Shaping a minibinder against a family 28 glycosyl transferase domain

The binder covers a surface of beta strands and flanking helices on a glycosyl transferase family 28 C-terminal domain-containing protein from Chloroflexota. Much of this surface is hydrophobic, with charged and polar residues around its rim. All structures and binding effects described here come from computation, not from measurement.

Target sequence: MGPLEETALAIAEARLPITLVVIAGRNQKLKARLEARTWPIPAFVYGFVRDMPTFMRAADVLVTKAGPGTISEALNASLPMILYSRLPGQEDGNIPYVTENGAGIWAPSVPKIVSALRYWQTNRAAYAQARQACREMARPTAARDIARCLMERLQTLQRHPPATPAQIASVEDQ

Starting binder sequence: SASGEYIFVQFNSPDGPKSRDPEARFALILAMVDIEPDNPALIDMLERLADDLDSPASRARLERVLARLRARQ

In silico complex, binder last:
């Protein structure tokens, strides 16, 4: 998946009945490029934001790279996630933990991101289930449960290496 | 995110899911009005949110903002 700009524009070209709120952070050149674009759907561009919890609560879906801090923030806001990339050099236990519990969808391409957005946008029950999964994972014991699940998954992979190492290595060994 | 980069999505379909936190959505729309008061999406966004707001003060403020935006057209 390409940079933030390419991803946001490609989602917008699908012309779903959605609004995008795109946060460029401290990257002023990126912000200026996003603001200069003509968007085929409603889009609002921000730079650095201090009140991220309000943005999280106002949103219906977060489309993001998989980072443990960002995932934790979204879970605490009951915000379903579409994860399109992993952080460089990190183990990917966070992705399967989020997706296998129903709080997010792994979508490493624009067509998959668009399909996931359309799925939740048109299926109220599926979206409600994803929100409920986020609430359950955000409980006070969730951090201990996440750590235990990650350790069990890593130990299972070490004992029983996958028969197709290239596929799993490309996804999990970043 | 380490870079502070995010893509947030809000659903706009009348048949889609309702806003999960209408007061937070309203606060963000007010900030959008300050930045781009002539953005044509704002009136539709506020009209769709109005039925989801429970606070009479928030509903009254929403109606005042709508009146101001409609007057600009």

In the starting model, the binder's first strand, from Tyr6 to Phe11, forms backbone hydrogen bonds with target strands on both sides. A loop then passes the target's Arg124 and Arg131, and two binder helices lie over the target's Ala58, Phe55 and Phe44. Each mutant is made from the running best and compared with it, beginning with the starting design.

The first mutant changes Leu28 to Glu in the binder's first helix, and the predicted effect is negative. Leucine rests against the target's Phe55 and Ala58, whereas glutamate leaves Phe55 and only grazes Arg57 and Ala58. The binder's loop also loses contacts with the target's Pro17, Gln121 and Arg124. A carboxylate is probably a poor cover for this nonpolar patch, and it forms no salt bridge with Arg57 in return. Leu28 stays.

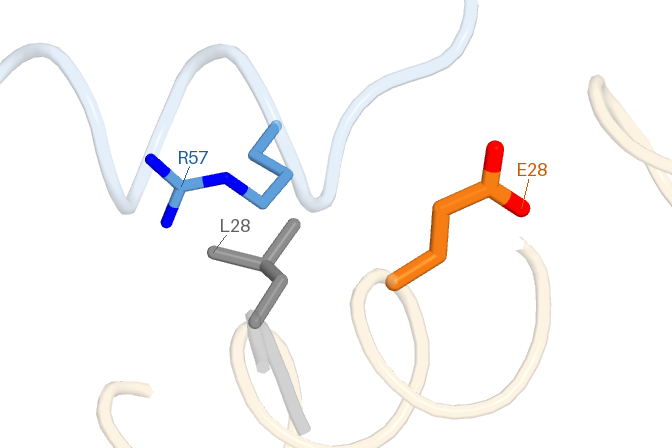
Leu28 to Glu near the target's Arg57, with the old binder overlaid on the new pose, the old side chain gray, the new one orange and target residues blue. These views use one predicted model apiece and draw its polar contacts as dashes; some don't hold up in repeat predictions, and the text doesn't count them.

Changing Ile7 to Phe, in the first strand, also has a negative predicted effect. Isoleucine sits among the target's Leu4, Thr7, Ala8 and Val63. Phenylalanine keeps these neighbors and the backbone bond to Val63 and adds Val22, but the binder's Tyr6 loses touch with the target's Met56. The ring may be too bulky to fit without nudging the strand, so an added contact need not mean a better design. Ile7 is kept.

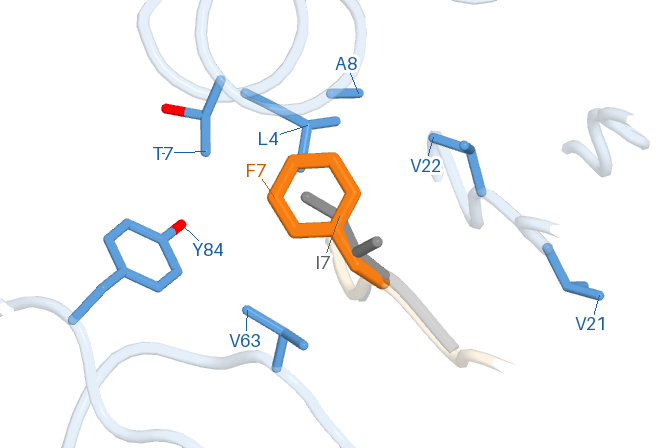
Ile7 to Phe among the target's Leu4, Thr7, Ala8, Val22 and Val63.

With Leu42 to Ile, in the second helix, the predicted effect is neutral. Both side chains lie against the target's Phe44. They are hydrophobic isomers, and the aromatic ring seems indifferent to where the branch falls. Like any neutral mutation here, this one is not carried forward.

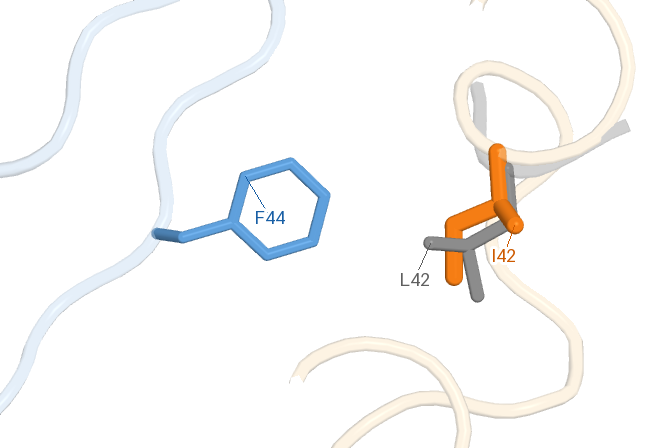
Leu42 to Ile beside the target's Phe44.

Phe8 to Arg, in the middle of the first strand, has a strongly negative predicted effect. Phenylalanine fills a pocket lined by the target's Val21, Ile23, Met52, Phe55, Met56, Ala59, Leu62 and Leu79. Arginine keeps the backbone bond to Val21, still touches Ile23, Phe55 and Ala59, and donates a hydrogen bond to the backbone of Phe55, but it loses the rest of the lining. New hydrogen bonds from the binder's Glu5 and Tyr6 do not make up for this. The likely cost is twofold: the pocket is poorly filled, and a charge is buried where water cannot easily stabilize it.

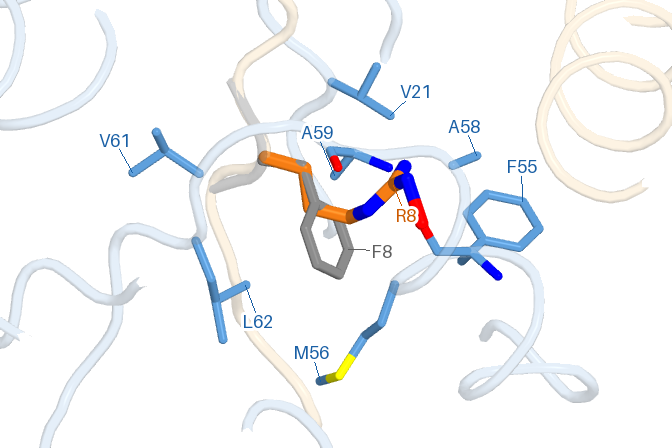
Phe8 to Arg with the target's Val21, Phe55, Met56, Ala59 and Leu62.

For Phe8 to Ala, the predicted effect is negative, though less severe. The backbone bond to the target's Val21 survives, but the methyl group reaches only Phe55, and the binder's Tyr6 again slips off the target's Met56. Alanine removes the ring without adding a charge, so the two mutants together suggest that an underfilled pocket is costly and a charged occupant costlier still. Phe8 remains.

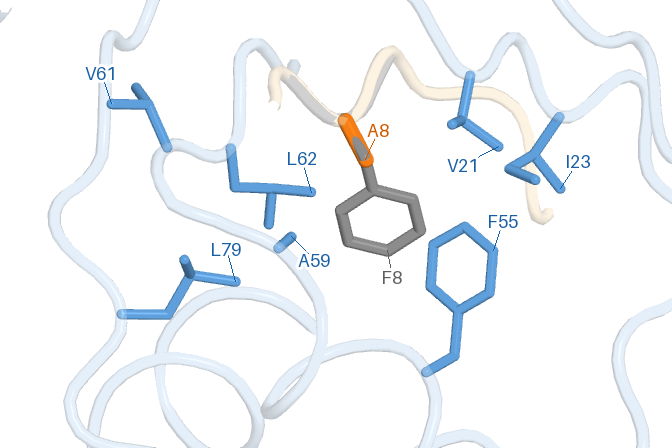
Phe8 to Ala with the target's Val21, Ile23, Phe55, Leu62 and Leu79.

Replacing Asp15 with Ser, in the loop after the strand, is neutral in its predicted effect. An aspartate near the target's Arg124 might suggest a salt bridge, but the modelled hydrogen bond uses the binder's backbone. Serine makes the same bond, which probably explains why the charge is dispensable.

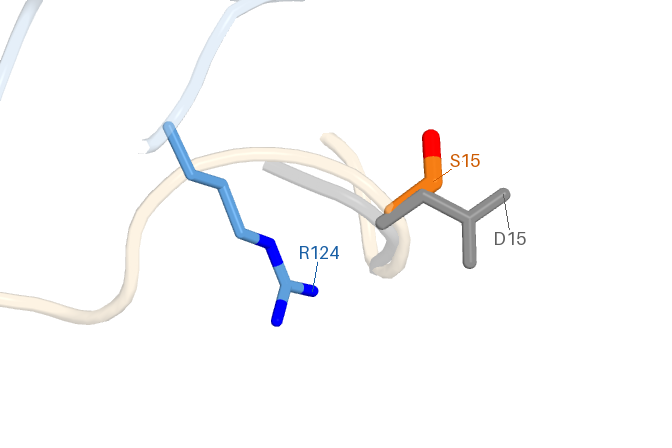
Asp15 to Ser next to the target's Arg124.

Arg25 to Lys, in the first helix, leaves the predicted binding about the same. Arginine touches the target's Ala58, hydrogen bonds to its backbone and forms a salt bridge with Asp60. Lysine keeps only the nonpolar contact with Ala58. The lost polar interactions seem to contribute little overall, perhaps because water competes for the same partners.

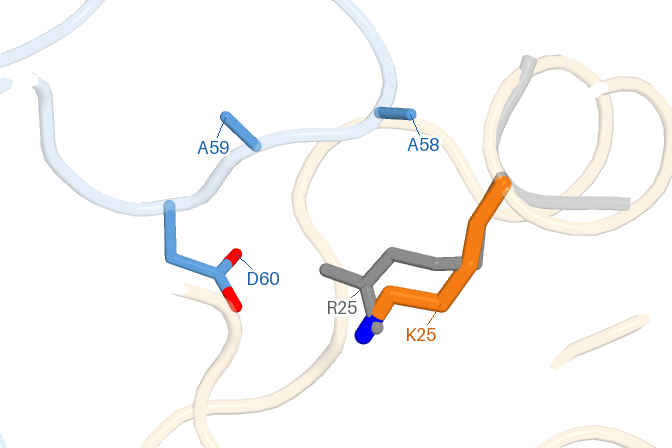
Arg25 to Lys near the target's Ala58, Ala59 and Asp60.

The predicted effect of Glu5 to Met, just before the first strand, is also neutral. Both residues lean on the target's Leu4 and Ala24. The carbon stem of glutamate may already supply the contact available there, so a nonpolar tip adds little. The starting design is still the running best.

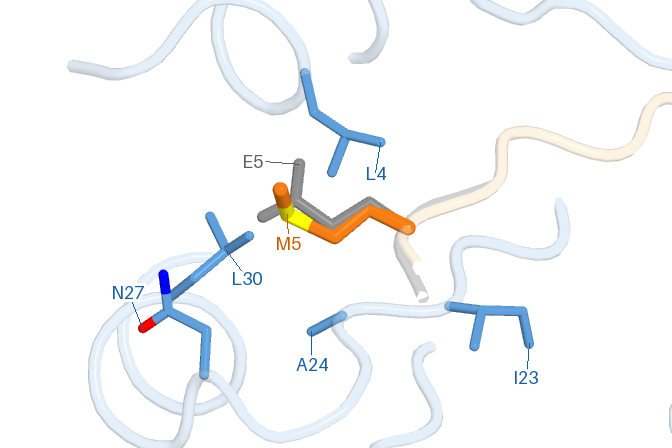
Glu5 to Met with the target's Leu4, Ala24, Asn27 and Leu30.

Gln10 to Leu, in the first strand, has a strongly positive predicted effect. Glutamine contributes only a backbone hydrogen bond with the target's Thr19. Leucine preserves it and adds side-chain contact with Ala59. Farther away, the binder's Met32 gains a backbone hydrogen bond to the target's Tyr46, and the binder's Ile35 meets Phe44. Small losses come too: Phe8 no longer presses on the target's Val21, nor Arg25 on Ala58. A plausible reading is that leucine suits a sheltered spot where the amide had no target partner, and helps the first helix settle onto the target. This mutant becomes the running best.

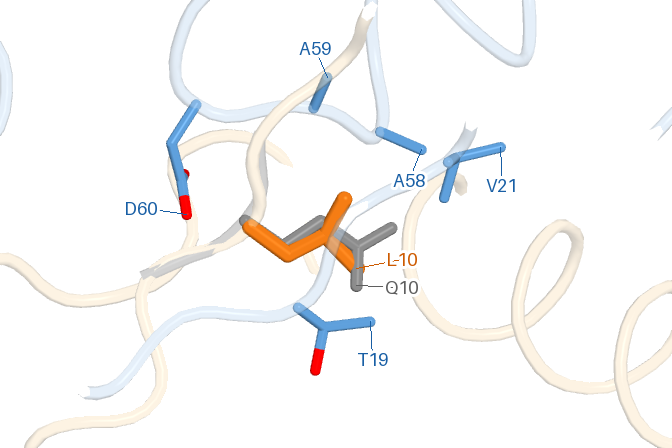
Gln10 to Leu among the target's Thr19, Val21, Ala58, Ala59 and Asp60.

On this Leu10 background, Asn39 to Glu, in the loop between the helices, has a neutral predicted effect. Glutamate keeps the contact with the target's Phe44 and extends to Pro42. Meanwhile the binder's Glu5 leaves the target's Leu30, and its Gly16 loses a backbone bond to Arg124. The new charge finds no partner, and these small shifts may simply cancel.

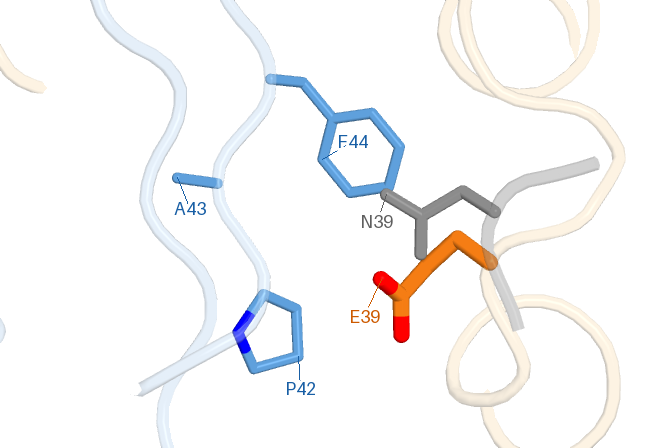
Asn39 to Glu beside the target's Pro42, Ala43 and Phe44.

Tyr6 to Phe, at the start of the strand, makes no real difference to the predicted binding. In the running best, the tyrosine hydroxyl hydrogen bonds to the target's Glu73. Phenylalanine gives up that bond and the contact with Met56, but retains the backbone pairing with Ile23 and the contacts with Ile23, Met52, Leu62 and Thr70. The ring appears to matter more than its hydroxyl.

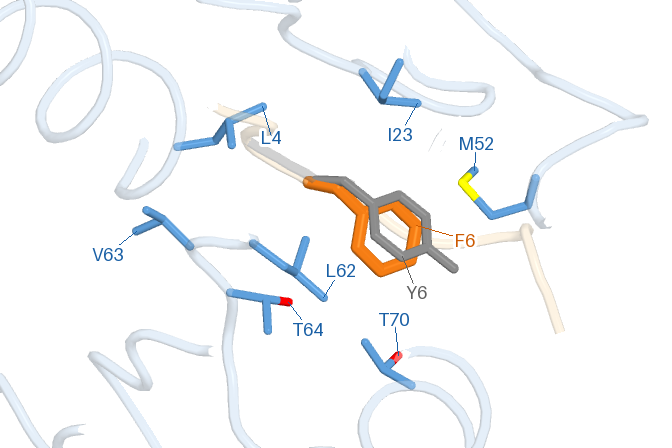
Tyr6 to Phe with the target's Ile23, Met52, Leu62 and Thr70.

Shortening Ile7 to Val gives a neutral predicted effect. Valine holds on to the target's Leu4 and Val63, including the backbone bond, but no longer reaches Thr7 or Ala8. The binder's Arg20 also drops its bond to the backbone of the target's Arg57. Set beside the phenylalanine mutant, this suggests that the site tolerates a little spare room better than extra bulk. Valine also shares the beta branching that suits isoleucine to a strand.

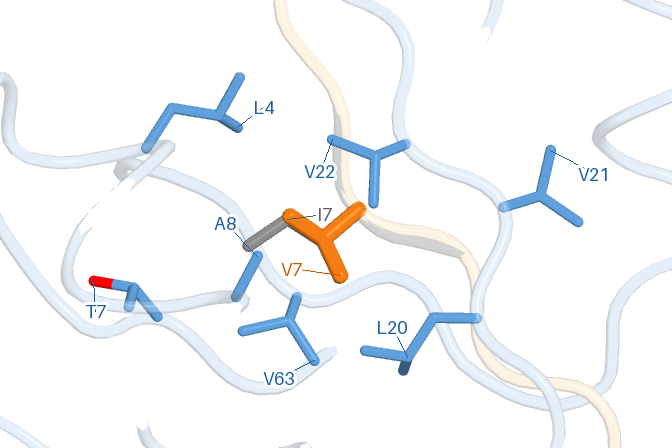
Ile7 to Val among the target's Leu4, Thr7, Ala8 and Val63.

When Gly4 changes to Phe, near the binder's N-terminus, the predicted effect is neutral. Glycine makes a backbone hydrogen bond with the target's Gly25. Phenylalanine loses it and merely brushes Ile23, Gly25 and Thr70. This end of the chain is probably peripheral enough that neither the bond nor the ring counts for much.

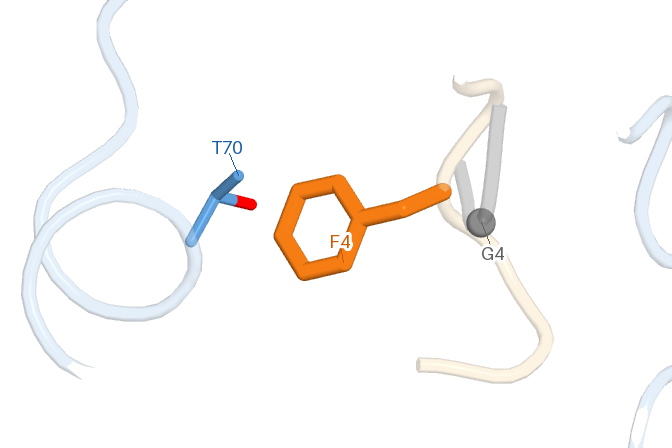
Gly4 to Phe near the target's Thr70.

Ile35 to Val, at the end of the first helix, is neutral as well in the prediction. Isoleucine spans the target's Phe44 and Tyr46, while valine reaches only Tyr46, and the binder's Glu5 loses the target's Leu30. Other binder residues still cover Phe44, which may be why the shorter side chain suffices.

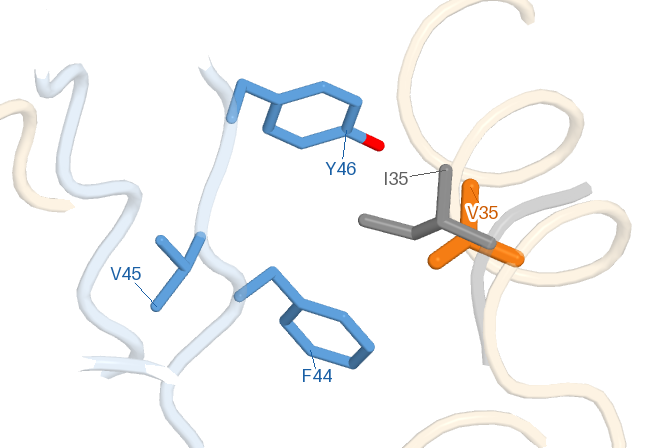
Ile35 to Val by the target's Phe44, Val45 and Tyr46.

Glu36 to Gln, in the loop just after that helix, has a positive predicted effect. Glutamate lies against the target's Phe44. Glutamine does too, and it adds a hydrogen bond to the backbone of Ala43. The two side chains have nearly the same shape, but an amide can donate a hydrogen bond to a backbone carbonyl, which a charged carboxylate cannot. That bond, perhaps helped by removing a charge beside an aromatic ring, is the likely source of the gain. The running best now carries Leu10 and Gln36.

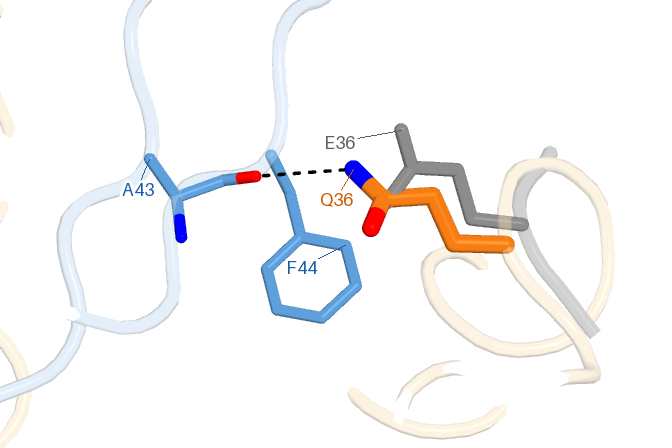
Glu36 to Gln next to the target's Ala43 and Phe44.

From there, Ala31 to Arg, in the first helix, has a neutral predicted effect. Alanine touches the target's Tyr46 and hydrogen bonds to it through the binder's backbone. Arginine keeps both interactions, reaches Phe55 and forms a salt bridge with Asp51. The contacts alone would suggest an improvement and do not explain its absence. Ala31 stays.

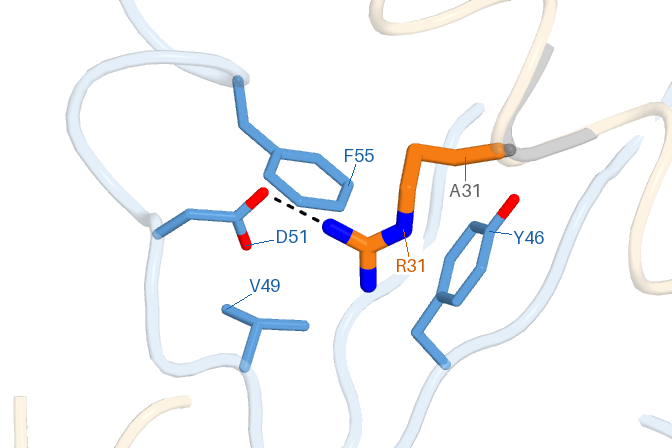
Ala31 to Arg with the target's Tyr46, Asp51 and Phe55.

For Ile35 to Lys, the predicted effect is again neutral. Lysine keeps the contact with the target's Tyr46 and trades Phe44 for a hydrogen bond to the backbone of Val45 and a salt bridge with the target's Glu35. It also comes close to the like charge of the target's Lys31, and the binder's Ala31 and Met32 lose their hold on Tyr46. Gains and losses seem to balance. As with valine, the position tolerates a change without benefiting, so Ile35 is retained.

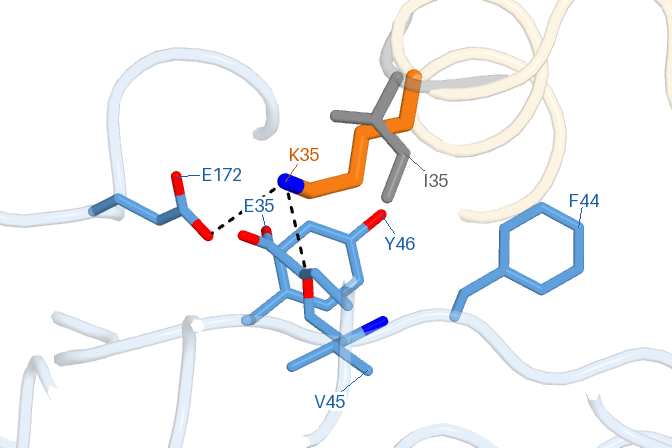
Ile35 to Lys near the target's Glu35, Phe44, Val45 and Tyr46.

The overall best design is the starting binder with Gln10 to Leu and Glu36 to Gln. It is predicted to bind far better than the start, and its interface is modelled with confidence.

Final binder sequence: SASGEYIFVLFNSPDGPKSRDPEARFALILAMVDIQPDNPALIDMLERLADDLDSPASRARLERVLARLRARQ

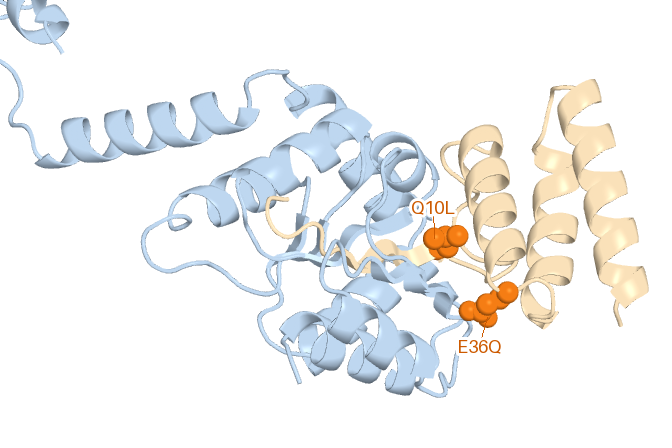
The whole final complex, with the target pale blue, the binder pale orange and the side chains that differ from the start shown as orange spheres.

Against this target, the predictions favor a binder strand that pairs through its backbone with the target's strands and presents well-fitted hydrophobic side chains. On the binder, position 8 wants a large nonpolar residue such as phenylalanine for the pocket around the target's Phe55, Met56 and Leu62. Position 10 favors leucine over glutamine, position 7 a compact branched residue such as isoleucine or valine, and position 6 accepts either tyrosine or phenylalanine. Beyond the strand, the predictions favor leucine at position 28 over the target's Phe55 and Ala58, and a neutral hydrogen bond donor at position 36 for the backbone of the target's Ala43.

Binder positions 4, 5, 15, 25, 31, 35, 39 and 42 tolerate the substitutions tried, and new salt bridges at the rim bring no predicted gain. What the predictions disfavor is a charge at position 8 or 28, a side chain too small to fill the pocket at position 8, and an aromatic ring at position 7.